# Designing a nanobody against a 2'-5' RNA ligase family protein

The target, a 2'-5' RNA ligase family protein from Streptomycetaceae: MKSESNPRSSTARPSAVGAMPSSVMKVEIPNFTAAPSMVGHRLLPAPCRLPRAAPPDPGAGAGRARGYRGPVRTVELTCDPAFDEAVRAVWDRLAEAGLPGLSLNTHPTHRPHLTLAAAGSFPPGAQERIDALLAAPALPLQVRLSGLLSFSARSRRRVLSWGVVPTAELLALHGAVWRELADAEEPHPFYLPGRWMPHLGLTRRMEPDQLITALEVLGRLPDLPGVLDAGRSYDTETRQTVPLGAG

The starting binder, a 122-residue nanobody: QVQLVESGGGVVQPGRSLRLSCAASGFTLSDYESGWYRQAPGKQRELVASIIGGGRFTNYADSVKGRFTISRDNSKNTMYLQMNSLKPEDTAVYYCATHDGYDELIDNIIHWGQGTQVTVSS

In silico complex, binder last:
Amino acid sequence: MKSESNPRSSTARPSAVGAMPSSVMKVEIPNFTAAPSMVGHRLLPAPCRLPRAAPPDPGAGAGRARGYRGPVRTVELTCDPAFDEAVRAVWDRLAEAGLPGLSLNTHPTHRPHLTLAAAGSFPPGAQERIDALLAAPALPLQVRLSGLLSFSARSRRRVLSWGVVPTAELLALHGAVWRELADAEEPHPFYLPGRWMPHLGLTRRMEPDQLITALEVLGRLPDLPGVLDAGRSYDTETRQTVPLGAG
Amino acid sequence: QVQLVESGGGVVQPGRSLRLSCAASGFTLSDYESGWYRQAPGKQRELVASIIGGGRFTNYADSVKGRFTISRDNSKNTMYLQMNSLKPEDTAVYYCATHDGYDELIDNIIHWGQGTQVTVSS
């Protein structure tokens, strides 16, 4: 039997008895590296541009912390009301267990969302062109949450996210967005085509023993279909969102 | 107008303590994730400790865990780093900084202080 080429999750031990019916919970340990080069004769869906001099710190006398970036702009998709409520219920379960579930994130614009792209700046006109890309019929977009992703964070901490199945339709939309961002300054490598692990966030940074507890609390997290019905861009400098997809 | 100002650095002998302060003006410190960073000569700047509004969640670098304590006084718009049992390896310029706090995977800093020197030597 042939299976689709997906990011493969590591098998984790199932949580305690009483978990919701679902497929076996999967825990992935992603490795964040620069975007890959292409191999062979296969056509890649979109060009992947990496900044040539990404490592140098542009800061003046203060410099920059290891692994820290300057200002960021995002392209995000947000959940319809039912999907939003379902994700927040999982956030609440984590918070009720004493874990840093995202219902405890006090940022005023934070809500369940899928980040397609992040960069230090957008090229001129890119926001308007992405606005057009995210209009109907690209949205609303049907997605499926499946599996858990564990990402590295500062100080050997981990964050958990709910994986989003990387369908051809989702990857095509993602690639189209990045084509408009080809000349963006400081593209975030994690979100680049060929590197992206699509996900909805579940937690903030956790200690290793908190990660174990989170897996127990979540149990057999089901595969969950949902709708992403709107787009937006978030700007870390202004802490404001701009709607995308209106037109 | 937006500013973070560190104070409390100095020269101390190994095993002694220092308390760093970071006063914020022009914005409300508790609206952001805040932290202390340090940069030793010839090394990259690294996270030492961070704290989220209300102090409910803190994080520490392994090298300082158990010796340093981050705290914040929201009524004074000021963040602190209590540094106990100082070692020569703690010698660095210490900076306070704020993060947006939006997304853990988008690792960015919005405001930096100018830094305060801590030197631990006999």

Numbering is sequential along each chain and follows no antibody scheme. All structures and binding outcomes here are computed predictions, not experimental measurements.

The binder's CDR3 loop meets strands carrying target Glu76, His113, Phe151, His199 and Tyr234. CDR2 lies near target Pro100, Leu104 and Arg204, and CDR1 near target Arg239. Both the framework and CDR3 touch the target loop around Tyr68.

Each round mutates the working design, the best so far, and mutations are carried forward only where stated.

## Round 1: L105Y and I109Y

In CDR3, Leu105 rests against target Phe151, Phe190 and His199, while Ile109 touches target Tyr68 and shares a backbone hydrogen bond with Arg69. Applied to the starting design, the pair is predicted to disfavor binding strongly. No reliable pose emerges, so neither tyrosine can be singled out.

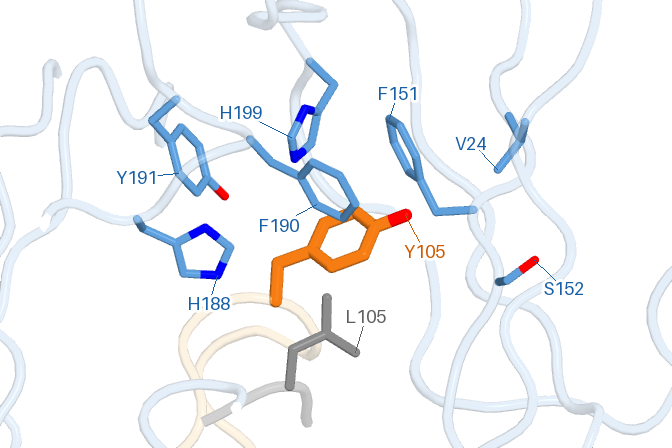
L105Y near target Phe151, Phe190 and His199, with the old side chain gray, the new one orange and target residues blue. Each close-up shows one of several predicted models, with close polar atoms joined by dashes; the description keeps to bonds found in a majority of the models.

## Round 2: I109W

Binder Ile109, beside target Tyr68, now changes alone. With I109W installed, the nanobody is expected to be a far inferior binder. Its placement is uncertain, but the indole may be too bulky here.

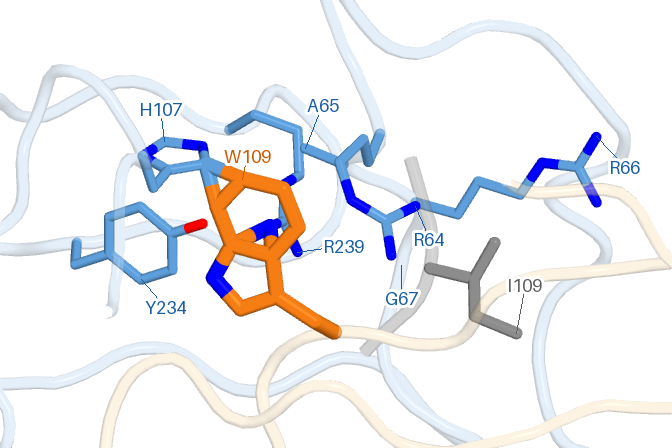
I109W with target Arg64, Ala65, Arg66 and Gly67.

## Round 3: L105H

Besides touching the target's aromatic cluster, binder Leu105 hydrogen-bonds through its backbone to target His188. Next to the working design, the L105H variant is predicted to bind about equally well. Histidine preserves these contacts, suggesting that a modest polar ring can stand in for leucine.

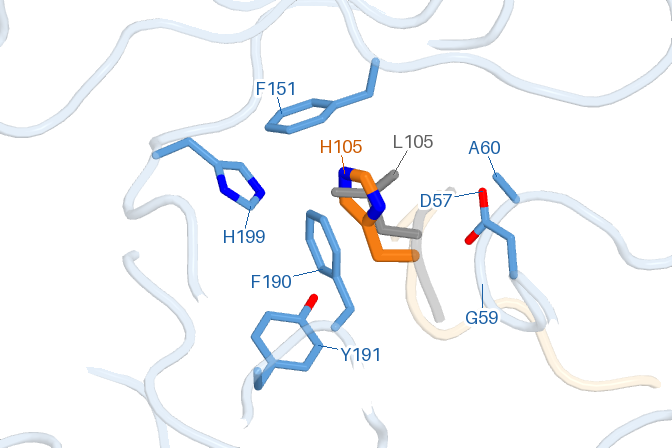
L105H with target Phe151, Phe190 and His199.

## Round 4: H99R and I109N

His99 and Ile109 of CDR3 both lean on target Tyr68. Grafting these mutations onto the working design loosens its predicted grip. More polar side chains may suit the tyrosine ring poorly, though there is no dependable pose to show it.

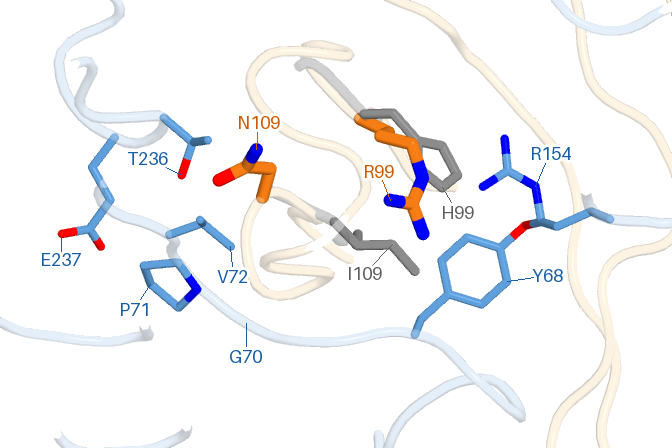
H99R and I109N, laid onto the earlier design's pose, with target Tyr68, Arg154 and Thr236.

## Round 5: D31G

Asp31 of CDR1 hydrogen-bonds to target Arg239 through its backbone. Should D31G be adopted, the target is expected to be held more tightly, so it joins the working design.

The backbone bond survives, and binder Arg45 and Arg56 gain contacts with target Tyr68 and Leu104, respectively. Glycine's flexibility may let the binder settle more comfortably.

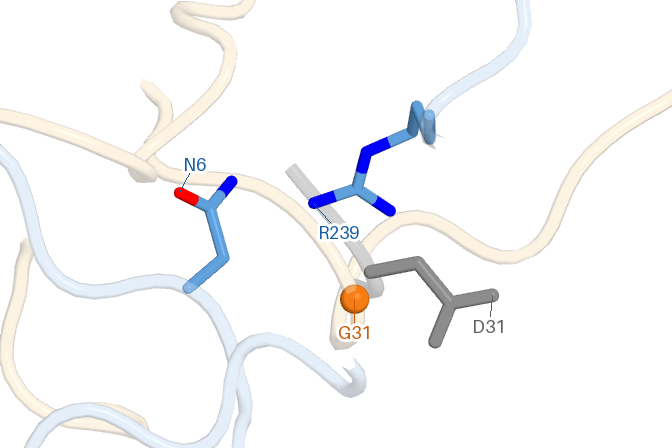
D31G with target Asn6 and Arg239.

## Round 6: I109V

This mutation trims a carbon from binder Ile109, which touches target Tyr68. The I109V form grips about as tightly in the prediction. Valine loses that contact but keeps the backbone bond to target Arg69, which may matter more.

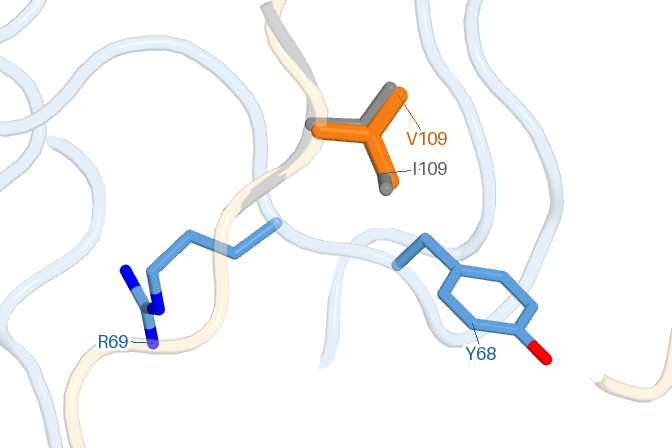
I109V with target Tyr68 and Arg69.

## Round 7: S50I and Y102F

Ser50 of CDR2 grazes target Arg205, while Tyr102 of CDR3 hydrogen-bonds to target Glu76 and Arg232. Applied to the working design, the pair is computed to be roughly neutral.

Ile50 finds no lasting partner. Phe102, lacking the hydroxyl, loses those bonds and meets target Val72, Thr74, Tyr234 and Thr236 in a shifted pose. New hydrogen bonds from binder Asp103 to target Tyr191 and Arg204 may compensate.

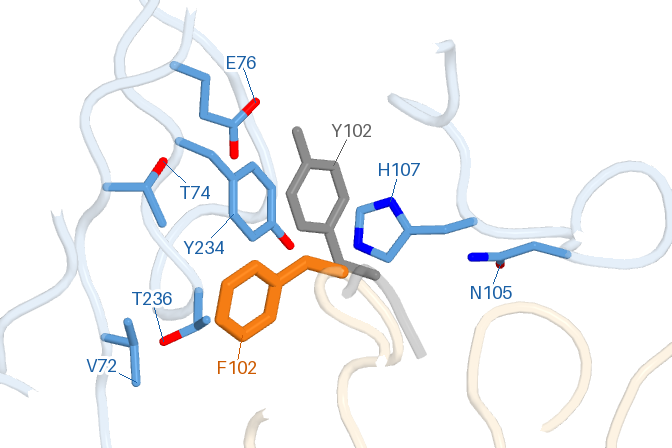
Y102F with target Val72, Thr74, Glu76 and Tyr234.

## Round 8: F57Y

Phe57 of CDR2 covers target Gly98, Leu99, Pro100 and Leu104. With F57Y installed, the nanobody is predicted to be an inferior binder. The pose moves and tyrosine only brushes Pro100 and Leu104, perhaps because its hydroxyl is costly to bury in this nonpolar patch.

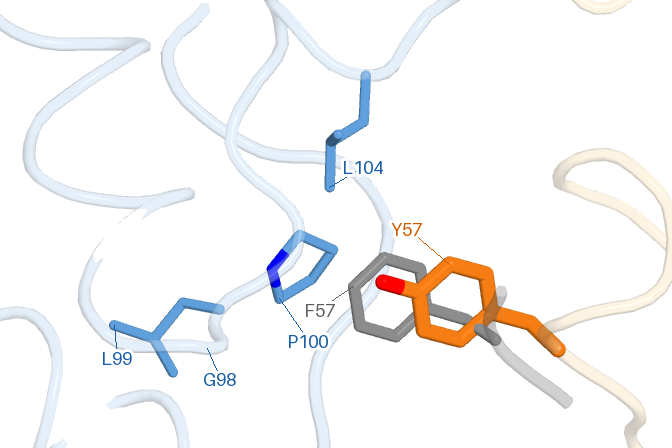
F57Y with target Gly98, Leu99, Pro100 and Leu104.

## Round 9: N59W

Asn59 of CDR2 lies against target Arg157. Next to the working design, the N59W variant is modelled as binding about equally well.

Tryptophan adds contact with target Ser155 and a hydrogen bond to Glu207. However, the pose shifts, binder Lys65 loses its salt bridge to that glutamate, and binder Ile109 loses its backbone bond, plausibly cancelling the gain.

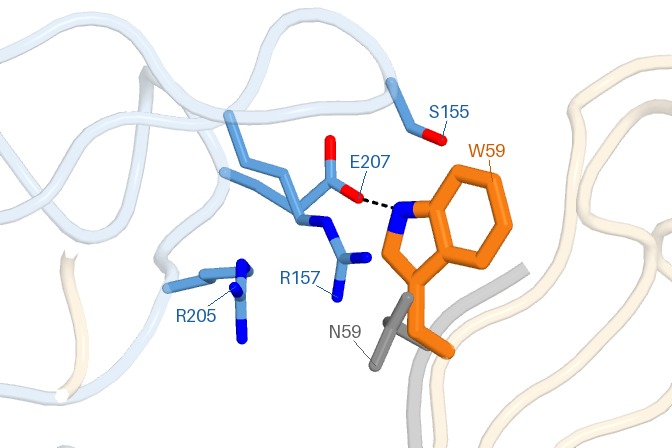
N59W with target Ser155, Arg157 and Glu207.

## Round 10: G101D

The backbone of Gly101 in CDR3 hydrogen-bonds to target Asn105 and Arg204. Grafting G101D onto the working design weakens its computed grip. The Arg204 bond disappears as the pose changes, as does the backbone bond from binder Asp100 to target Arg239. The loop may have little room for a side chain here.

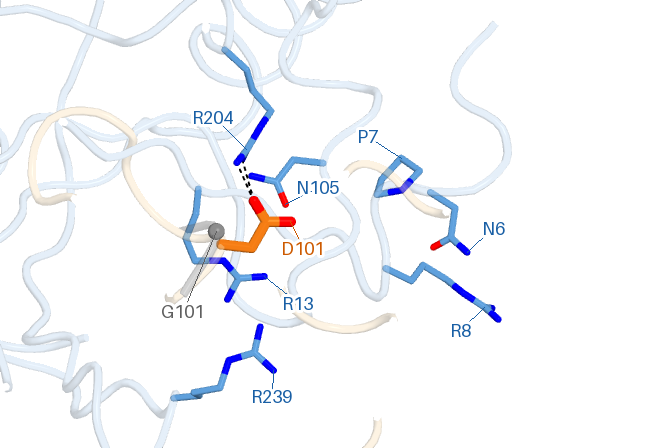
G101D with target Asn105, Arg204 and Arg239.

## Round 11: G53Y and D100S

Gly53 of CDR2 scarcely reaches target Leu104. Asp100 of CDR3 forms a salt bridge with target Arg239 and a hydrogen bond with Tyr234. Should both mutations be adopted, a tighter hold is predicted, and both are carried forward.

In an adjusted pose, Tyr53 spreads over target Pro100, Leu104, Asn105 and Arg204, while Ser100 touches only target Thr236. The ring's packing may outweigh the lost polar bonds, although this round cannot separate the effects.

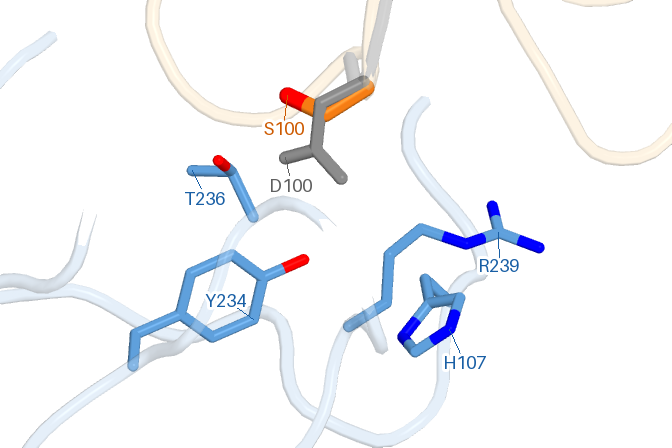
D100S with target Tyr234, Thr236 and Arg239.

## Round 12: Y53F and S100D

Binder Tyr53 sits on the patch around target Leu104, and binder Ser100 beside target Thr236. The form carrying both mutations is predicted to grip more tightly and becomes the working design.

Phe53 keeps the ring's contacts, and Asp100 recovers its bonds to target Tyr234 and Arg239. Only G53F distinguishes this design from that of round 5, so the net gain since then belongs to the added ring.

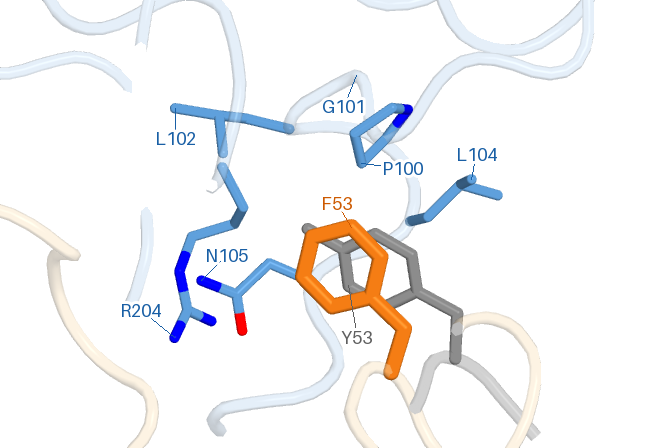
Y53F with target Pro100, Leu104, Asn105 and Arg204.

## Round 13: L29F and I109N

Leu29 of CDR1 makes no persistent target contact, whereas binder Ile109 holds target Tyr68 and Arg69. Applied to the working design, the pair strongly disfavors predicted binding.

Asn109 turns to target Thr236 and Glu237, and framework residues Tyr37 and Arg45 lose contacts with target Tyr68 as the pose shifts. Release of that loop is a likely cause, though Phe29, still without a partner, could act indirectly.

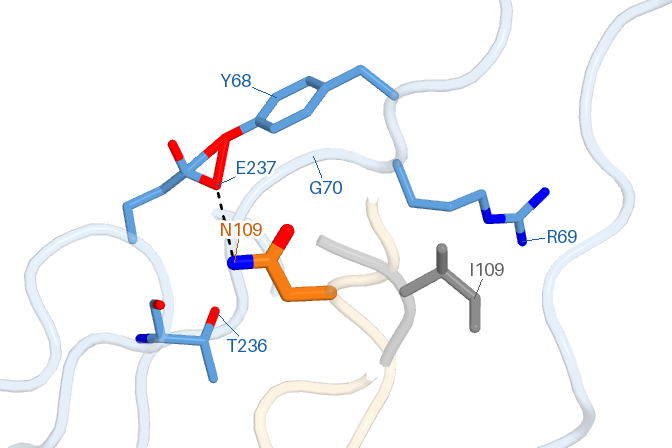
I109N with target Tyr68, Arg69, Thr236 and Glu237.

## Round 14: F57Y

Binder Phe57 now shares target Pro100 and Leu104 with binder Phe53. With F57Y installed in this setting, an inferior binder is again expected. In a displaced pose, tyrosine hydrogen-bonds to target Gln210 but retains only Pro100 from the patch, apparently a poor exchange.

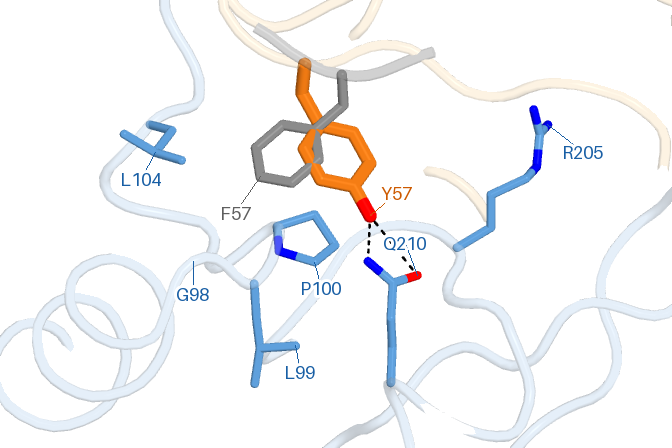
F57Y with target Pro100, Leu104 and Gln210.

## Round 15: I109L

This mutation moves the branch point of binder Ile109, beside target Tyr68 and Arg69. Next to the working design, the variant is predicted to bind worse.

Leucine still touches Tyr68 but loses the backbone bond to Arg69. Valine showed the reverse pattern, so branching at the beta carbon, which favors an extended backbone, may sustain that bond.

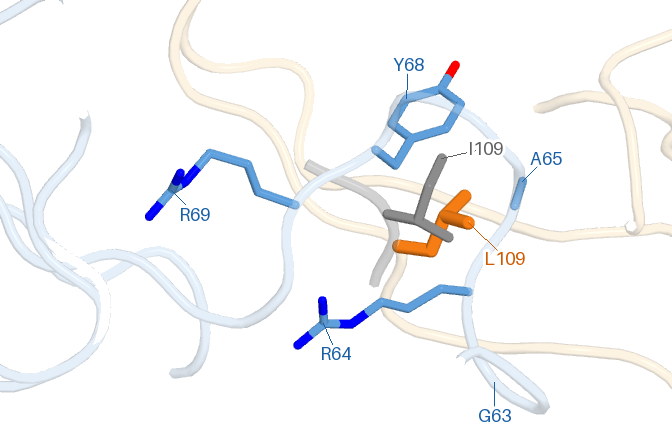
I109L with target Ala65, Tyr68 and Arg69.

## Round 16: F57V

Binder Phe57 spans the target's Gly98, Leu99, Pro100 and Leu104. Grafting F57V onto the working design loosens its modelled grip. Valine reaches only Pro100, suggesting that this patch needs size as well as nonpolar character.

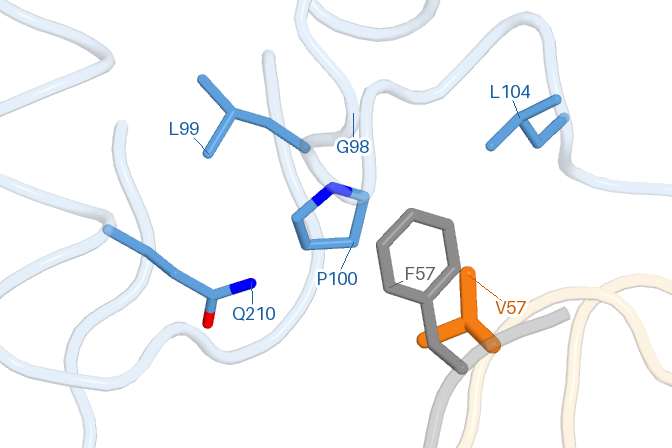
F57V with target Gly98, Leu99, Pro100 and Leu104.

## Round 17: F53Y and I110L

Binder Phe53 contacts target Pro100, Leu104, Asn105 and Arg204, and Ile110 of CDR3 touches target Thr236. Should the pair be adopted, the target is expected to be held about equally tightly. Both positions keep their partners, hinting that round 12 owed more to restoring Asp100 than to removing the hydroxyl.

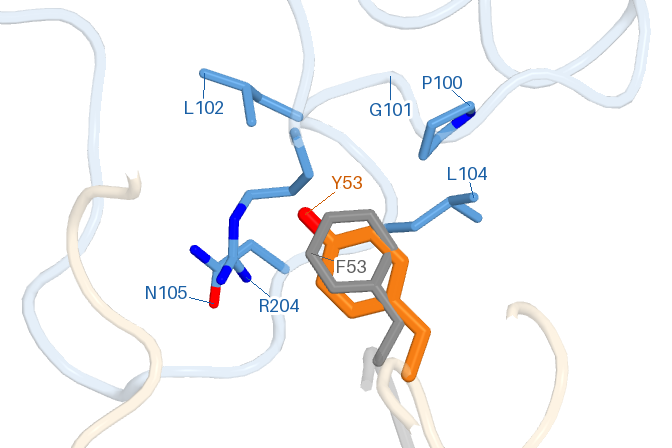
F53Y with target Pro100, Leu104, Asn105 and Arg204.

## What this target wants from a binder

The best design comes from round 12, carries D31G and G53F, and is predicted to bind far better than the start, with a confidently modelled interface.

Its sequence: QVQLVESGGGVVQPGRSLRLSCAASGFTLSGYESGWYRQAPGKQRELVASIIFGGRFTNYADSVKGRFTISRDNSKNTMYLQMNSLKPEDTAVYYCATHDGYDELIDNIIHWGQGTQVTVSS

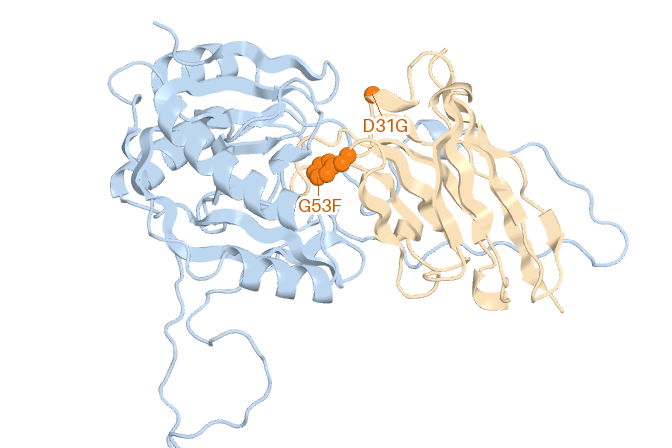
The final complex, with the target pale blue, the binder pale orange and side chains that differ from the start as orange spheres.

In CDR2, the predictions favor aromatic rings over target Pro100 and Leu104: phenylalanine or tyrosine at binder position 53, and phenylalanine rather than tyrosine or valine at 57. In CDR1, they prefer glycine to aspartate at 31.

In CDR3, they favor Gly101, probably Asp100 facing target Arg239, and isoleucine or valine at 109 to keep the backbone paired with target Arg69. Leucine or histidine at 105 suits the target's aromatic cluster. Binder Glu104 forms salt bridges with target Arg204 and Arg205, but is never varied.

The predictions discourage aspartate at 101 and tryptophan or leucine at 109. Tyrosine and asparagine at 109 also look unfavorable, though each is tried only alongside another mutation.